# A nanobody against ribonuclease P protein

The target was the ribonuclease P protein component from Flavobacteriales.

Target sequence: MIKSLKSEKKIKKIFDNGLTIKQEALSLKFYNFKDNEKLFGVSVPKKNFKQAVKRNLLKRKIREQVISSNLYGSVSFGVSFFIIYNSKEILGSKEIKAALEVIAQKLALKN

Starting nanobody, numbered sequentially along the chain: EVQLVESGGGVVQPGGSLRLSCVASRIITDLSYFAWYRQTPGNQRDWLATILIFNKVIYADSVKGRFTVSRDNAKNTVYLQMNSLRPEDTALYYCRDLEYGYWGQGTLVTVSS

Predicted complex (target, then binder):
């Protein structure tokens, strides 16, 4: 089972010192903790979506596409990450998947 | 700077076919990322397809099975083959270079009802 990233310490480290790959409405922020974990979270900023129900639905959609795309598999164990949604529009699942696939490929090519 | 020039648009009858071209001013390879979009007046651009490295393509459900994306790296060109065209496919069609974020100027496709 893939676990959510909930550690406040890890979250702060990712946002303070992590690396970023951007593609369209999505950003991947990640940090290599060099442990045996691979955890991720999804952020949908309140400034773009005031209603919590809409933010939670979008987070669920994005989490599903992280798992169904090559992104999760492209991140090494020891690395934990966030996907940040930077659009005021609700993109379709296939468009989100396509953006995540580009991010996964950019991540692989930068190694 | 990267420039993209779309061409191949025109007027076709329903059920017809068109092939759009997007010529890039940079060298493209199997490691390059491009996408096709379209736009009708008063609406945001709709994503149609993304070509990933090694020619893998992800399509929007509205065009899957009718549209095909390919590339010819020797000509620095990405193609959109459109078959079984419908009046609702009438739009300005754009390509986008996903490495650098540049857009083309678009080429108009009109499918007469």
């Amino acid at each position: 089972m893939i676990k959510s990233l909930k550690s406040e310490k890890k979250i702060k480290k990712i946002f303070d010192n992590g690396l970023t790959i951007k593609q369209e409405a999505l950003s991947l922020k990640f940090y290599n903790f060099k442990d045996n974990e691979k955890l991720f979270g999804v952020s949908v900023p309140k400034k773009n979506f005031k209603q919590a129900v809409k933010r939670n639905l979008l987070k669920r959609k994005i989490r599903e596409q992280v798992i169904s795309s090559n992104l999760y598999g492209s991140v090494s164990f020891g690395v934990s990450f966030f996907i940040i949604y930077n659009s005021k529009e609700i993109l379709g699942s296939k468009e989100i998947k396509a953006a995540l696939e580009v991010i996964a490929q950019k991540l692989a090519l930068k190694n | 700077e990267v420039q993209l020039v779309e061409s191949g648009g025109g007027v076709v009858q329903p059920g017809g076919s068109l092939r759009l071209s997007c010529v890039a001013s940079r060298i493209i390879t199997d490691l390059s990322y491009f996408a096709w979009y379209r736009q009708t007046p008063g609406n945001q651009r709709d994503w149609l397809a993304t070509i990933l490295i090694f020619n893998k393509v992800i399509y929007a459900d509205s065009v899957k099975g009718r549209f095909t994306v390919s590339r010819d790296n020797a000509k620095n060109t990405v193609y959109l083959q459109m078959n079984s065209l419908r009046p609702e496919d009438t739009a300005l069609y754009y390509c986008r270079d996903l490495e650098y974020g540049y857009w083309g100027q678009g080429t108009l496709v009109t499918v007469s009802s």

All structures and binding effects described here were computed, and none was measured.

## CDR3 and CDR2 side chains

Round 1 made R96W in the starting nanobody, and its predicted effect was to weaken binding greatly. Arg96, in CDR3, had formed a salt bridge with Glu24 in a target loop. With tryptophan there, no reliable binding pose emerged. The likely cause was the loss of charge pairing, though the ring's bulk may have contributed.

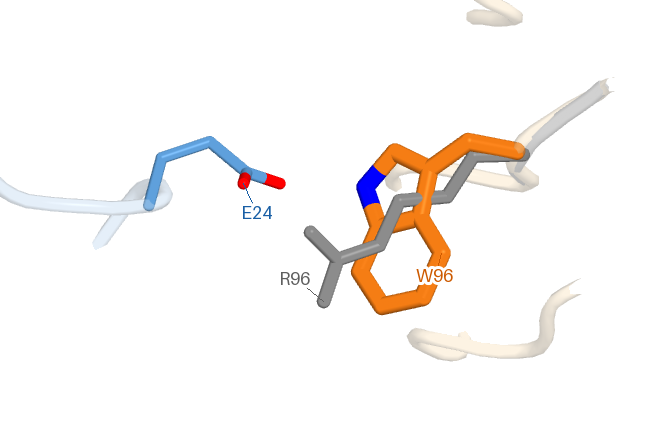
R96W overlaid on the parent's pose near target Glu24, with the old side chain gray, the new one orange and target residues blue. The close-ups each come from a single predicted structure, whose polar contacts are dashed; a bond that most other predictions lack is treated as absent in the text.

In round 2, the variant with L52I and R96Q was predicted to lose much of its affinity. Leu52, in CDR2, had rested against the target's helical residues Glu101 and Val102, and the variant could not be placed convincingly. Glutamine cannot keep the Glu24 salt bridge, and isoleucine branches closer to the backbone than leucine, so either substitution could have been responsible.

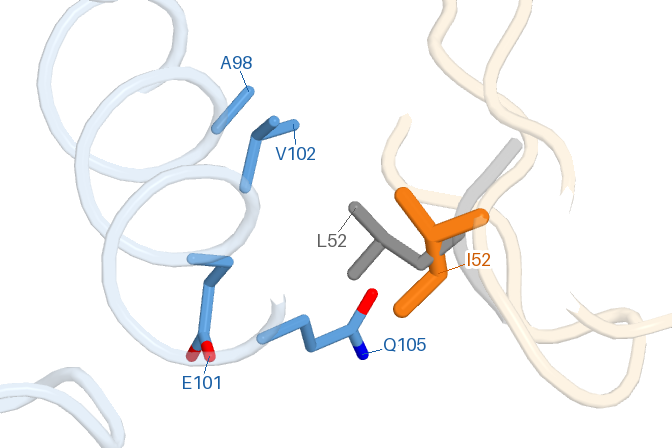
L52I overlaid on the parent's pose, with target Ala98, Glu101, Val102 and Gln105.

The T50L variant of round 3 was modelled as a far worse binder than the parent. Thr50, in CDR2, had lain against target Ala98, whereas the leucine variant had no dependable pose. An alanine lets a partner approach its helix closely, and the larger leucine may not have fitted the gap.

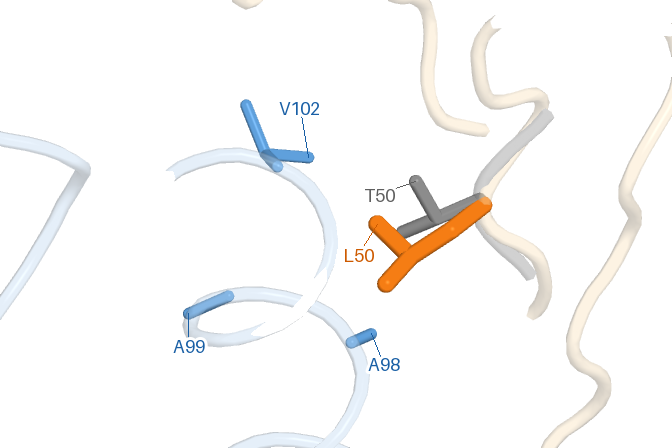
T50L overlaid on the parent's pose, with target Ala98, Ala99 and Val102.

With I53L and E99D in round 4, predicted affinity increased. In CDR2, Leu53 kept the backbone hydrogen bond and side-chain contact that Ile53 had made with target Gln105. In CDR3, Asp99 only grazed target Lys106, as Glu99 had. These unchanged contacts did not explain the gain, and neither substitution could be credited alone. Both were carried into the new parent.

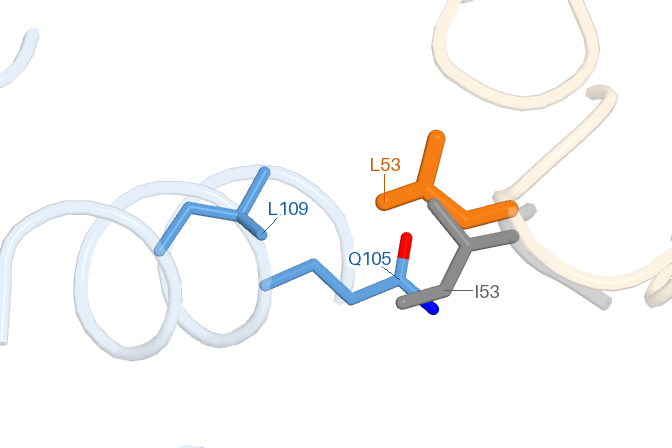
I53L, with target Gln105 and Leu109.

## CDR1 and the contacts along the target helix

Round 5 introduced S32D, which sharply weakened computed binding. Ser32, in CDR1, had no lasting contact with the target, yet the aspartate variant lacked a credible pose. No lost contact accounted for this. One possibility was that the new charge disturbed the neighboring nanobody residue Tyr33, which had met target Val102, Gln105 and Lys106 in the starting design.

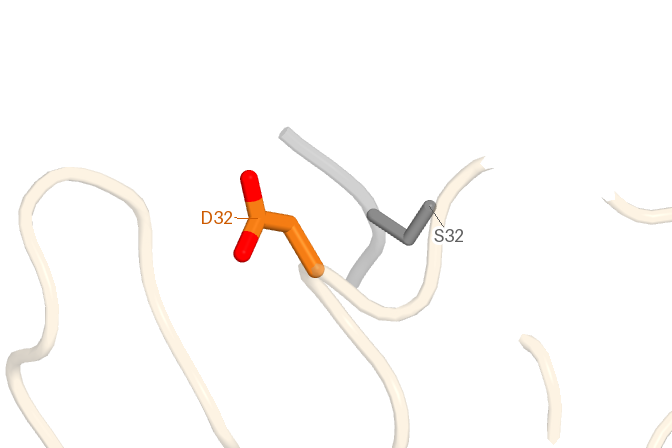
S32D overlaid on the parent's pose, with no target residue near enough to draw.

The round 6 variant, carrying L52Q and I58N, was expected to lose a great deal of affinity. In the parent's CDR2, Leu52 had covered target Glu101 and Val102, and Ile58 had covered Ala98 and Glu101. The variant found no trustworthy pose. Polar amides probably suited this partly nonpolar surface poorly, although the two effects could not be separated.

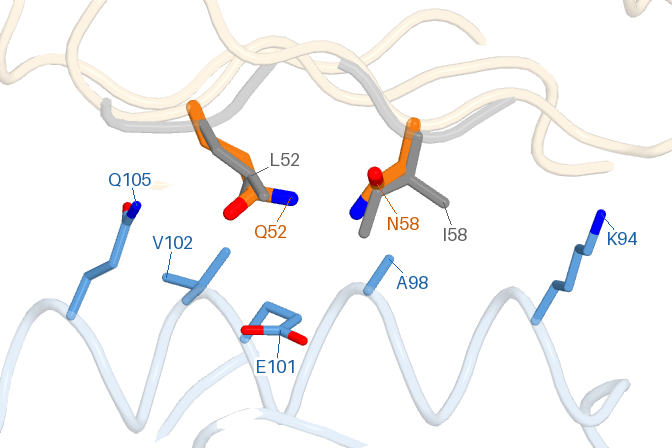
L52Q and I58N overlaid on the parent's pose, with target Lys94, Ala98, Glu101, Val102 and Gln105.

Round 7 combined I58T with D99E and gave a much poorer predicted binder than the parent. Ile58's contacts with target Ala98 and Glu101, and Asp99's glancing approach to Lys106, gave way to an uncertain placement. Glu99 had been compatible with the starting pose, which cast suspicion on the smaller, more polar Thr58, but I58T was not tested alone.

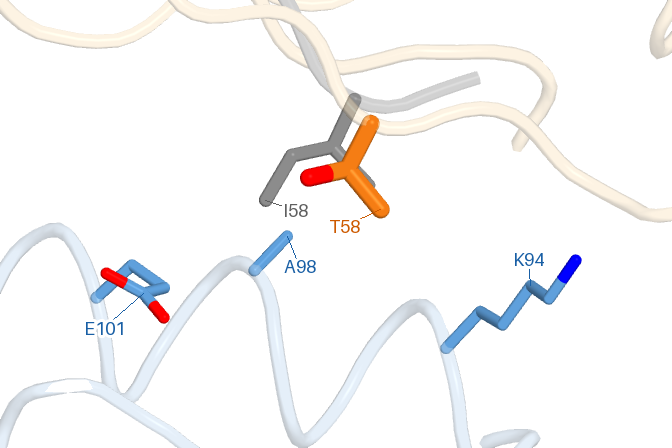
I58T, with target Lys94, Ala98 and Glu101.

With L98H in round 8, modelled affinity fell steeply. The nanobody's Leu98, in CDR3, had leaned on target Glu24, and the histidine variant had no well-defined pose. Glutamate has a nonpolar stem beneath its charged tip, and leucine may have matched that stem better than a polar imidazole ring did.

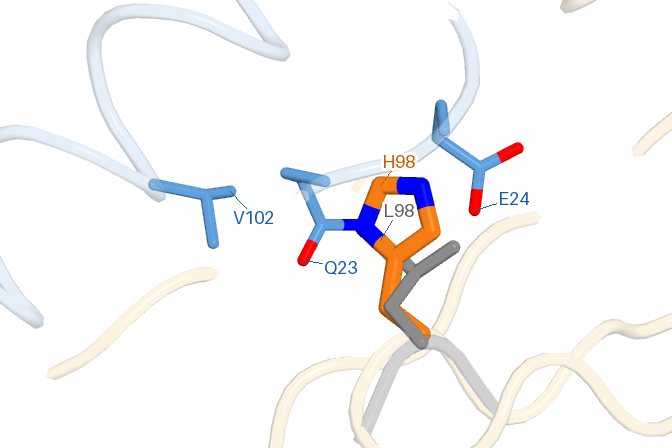
L98H overlaid on the parent's pose, with target Gln23, Glu24 and Val102.

## CDR1 and the CDR3 contact with Gln23 and Glu24

In round 9, the predicted effect of F34V was to strengthen binding. Neither phenylalanine nor valine at this CDR1 position touched the target consistently, but contacts appeared elsewhere. Leu52 reached target Gln105, the backbone of Leu98 hydrogen-bonded to Gln23 in a target strand, and Asp99 formed a salt bridge with Lys106. The smaller side chain may have let the nanobody's loops settle closer to the target. This variant became the parent.

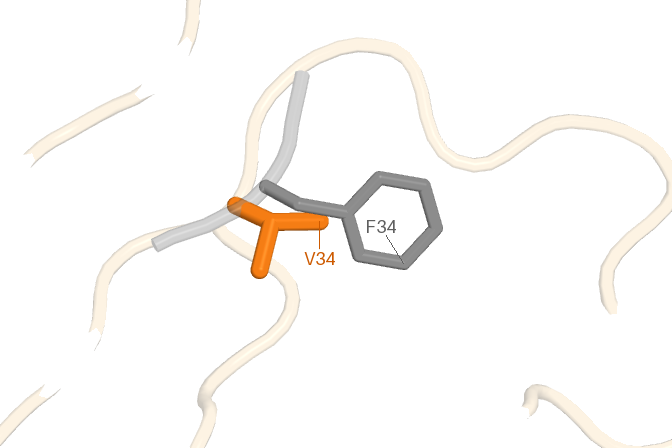
F34V, with no target residue near enough to draw.

The L98N variant of round 10 was predicted to lose affinity heavily. Leu98 had provided both the backbone hydrogen bond to target Gln23 and the contact with Glu24, and with asparagine no reliable pose remained. Asparagine has the same backbone groups, so the result suggested that this position also needed a substantial nonpolar surface, perhaps to hold the loop in place.

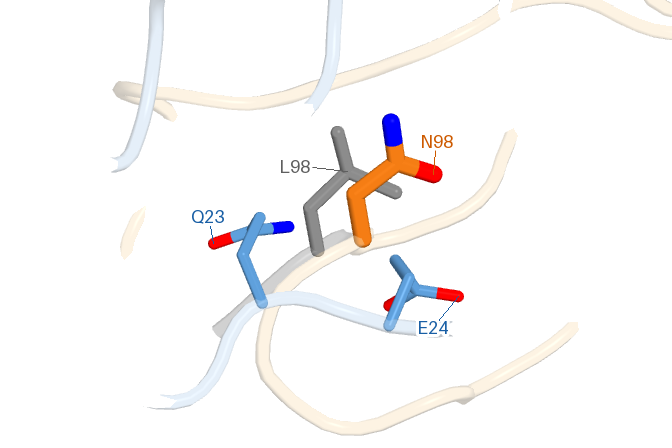
L98N overlaid on the parent's pose, with target Gln23 and Glu24.

Round 11 made D30R, and the variant was a better binder than the parent in the prediction. This CDR1 position had no persistent target contact before or after the charge reversal, so direct interactions did not explain the gain. An effect on loop shape or longer-range electrostatics was possible. Arg30 was carried forward.

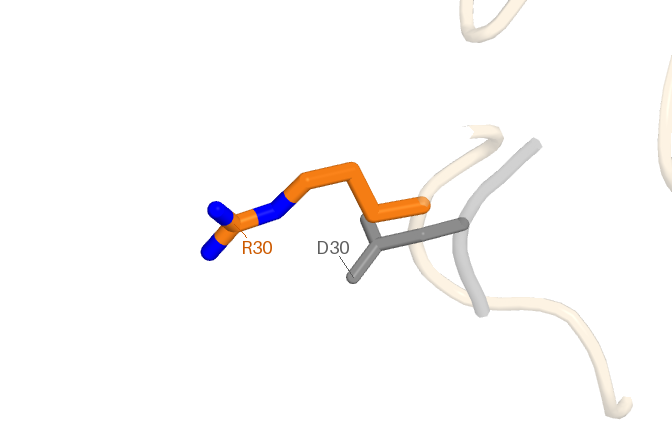
D30R, with no target residue near enough to draw.

## Around Glu101 and Gln105, and the flanking loops

With L52N and K56G in round 12, expected affinity dropped sharply. Leu52 had spanned target Glu101, Val102 and Gln105, while Lys56, also in CDR2, had formed a salt bridge with Glu101. The variant adopted a different pose, in which Asn52 lay against target Leu109 and hydrogen-bonded to its backbone, and Gly56 just brushed the same residue. Removing a nonpolar contact and a charge pair together probably cost CDR2 its hold on the original site.

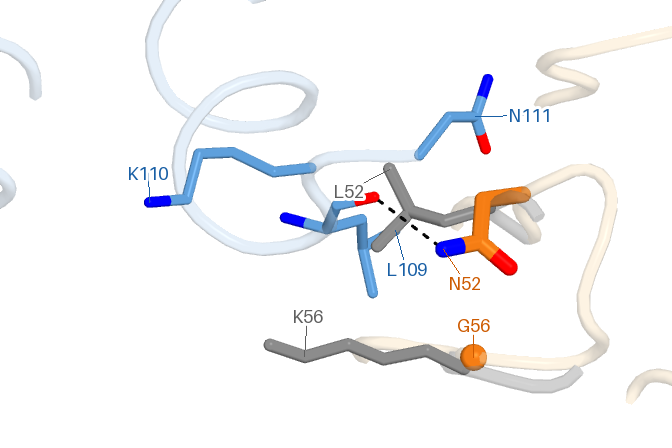
L52N and K56G, with the parent overlaid on the variant's pose beside target Leu109, Lys110 and Asn111.

Round 13 tested T29P, which left predicted binding about as it was. Neither threonine nor proline at this CDR1 position engaged the target steadily. Proline restricts the backbone, but the loop apparently accommodated it. The parent kept Thr29.

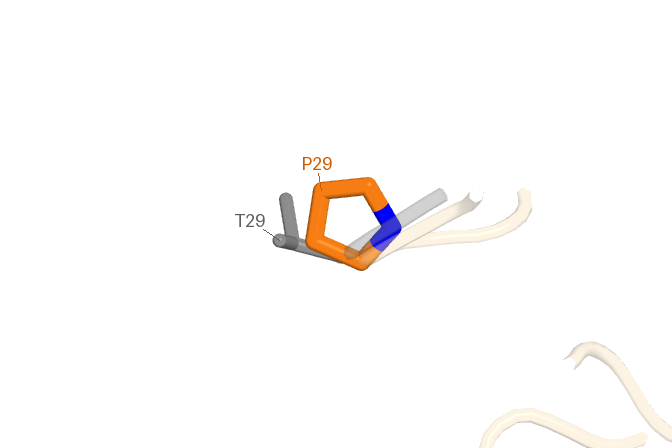
T29P, with no target residue near enough to draw.

In round 14, the L52F variant was computed to lose much of the parent's affinity. Phe52 still met target Glu101 and Val102, but it touched Ala98 in place of Gln105, and the nanobody's Leu98 lost its contact with Glu24. The larger ring may have shifted the nanobody enough to disturb CDR3. Nonpolar character alone did not seem sufficient at position 52.

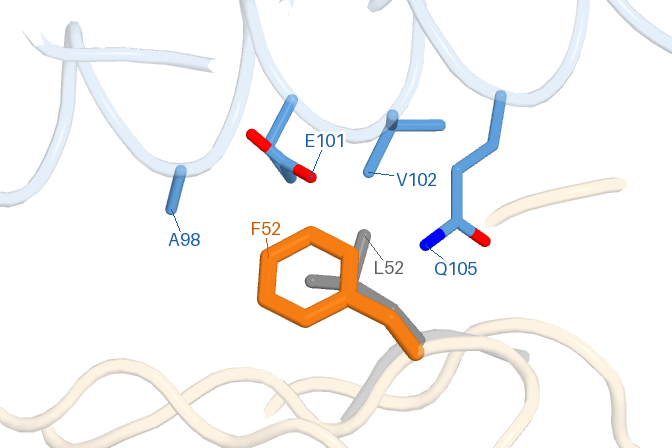
L52F, with target Ala98, Glu101, Val102 and Gln105.

The L98Y variant of round 15 was modelled as about as good a binder as the parent. Tyr98 only skimmed target Gln23 and Glu24, without leucine's backbone hydrogen bond, and Leu53 lost its side-chain contact with Gln105. The thinner contacts did not explain the unchanged result. Tyrosine's broad ring may have supplied nonpolar bulk that histidine and asparagine lacked. Leu98 was retained.

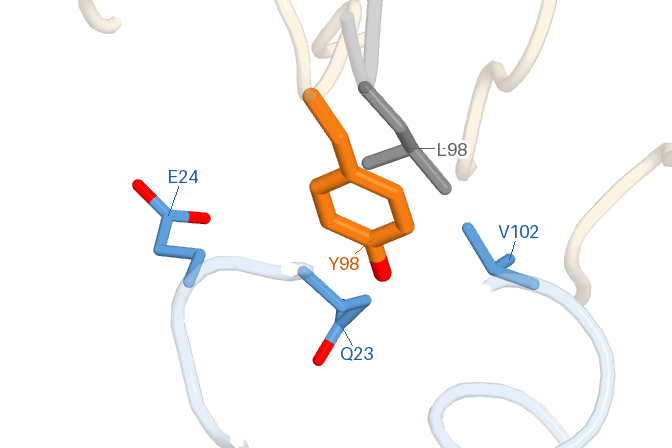
L98Y, with target Gln23, Glu24 and Val102.

With L53M in round 16, predicted affinity stayed roughly level. Met53 kept the backbone hydrogen bond to target Gln105 but gave up leucine's side-chain contact with it. Isoleucine, leucine and methionine had all supported that bond, which suggested that it mattered more than the exact side chain. The parent kept Leu53.

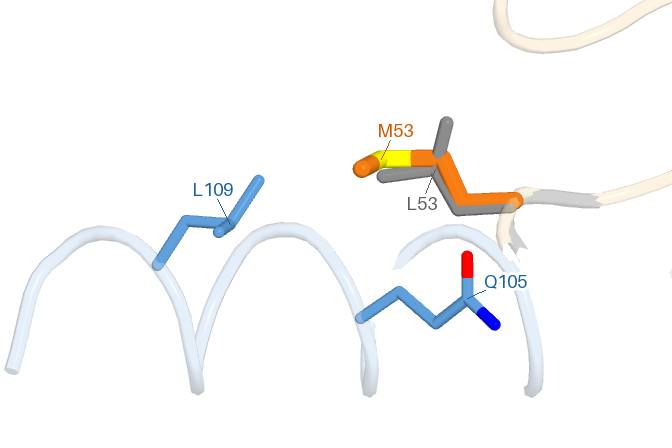
L53M, with target Gln105 and Leu109.

## The interface as a whole

The best design was the round 11 variant, carrying D30R, F34V, I53L and E99D. It had a well-defined modelled interface and was predicted to bind far better than the starting nanobody.

Final sequence: EVQLVESGGGVVQPGGSLRLSCVASRIITRLSYVAWYRQTPGNQRDWLATILLFNKVIYADSVKGRFTVSRDNAKNTVYLQMNSLRPEDTALYYCRDLDYGYWGQGTLVTVSS

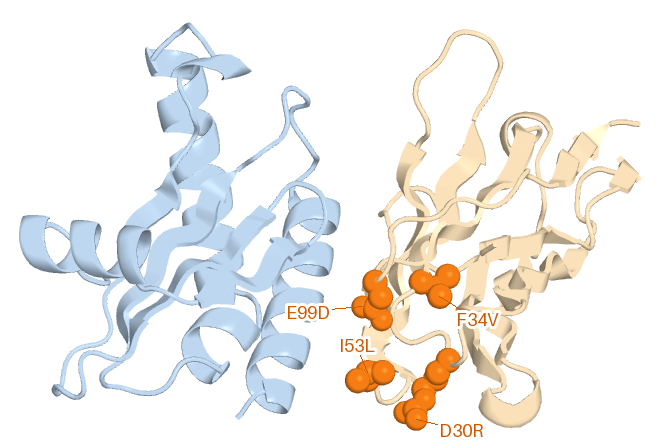
The final complex, with the target pale blue, the nanobody pale orange and side chains that differ from the start as orange spheres.

The predictions favored a close-fitting, largely nonpolar cover for the target's helical face. In the final nanobody, framework Trp47 lay over target Lys94, Glu95 and Ala98, Ile58 over Ala98 and Glu101, and Leu52 over Glu101, Val102 and Gln105. Tyr33 met Val102, Gln105 and Lys106, and both it and the backbone of Leu53 hydrogen-bonded to Gln105. At the target's Gln23 and Glu24, the predictions favored a sizeable, mostly nonpolar residue at nanobody position 98, either leucine or tyrosine.

Complementary charges accompanied these contacts: nanobody Arg96 with target Glu24, Lys56 with Glu101, Asp99 with Lys106, and Asp61 with Lys94. Nanobody Lys64 remained near the like-charged Lys94, and no round tested changing it. Away from direct contact, the predictions favored valine over phenylalanine at position 34 and arginine over aspartate at position 30.

The predictions argued against the extra bulk of Leu50 or Phe52, against histidine or asparagine at position 98, against aspartate at position 32, and against giving up Arg96. Polar replacements for Leu52 and Ile58, and the loss of Lys56, were also disfavored, although that evidence came only from paired substitutions.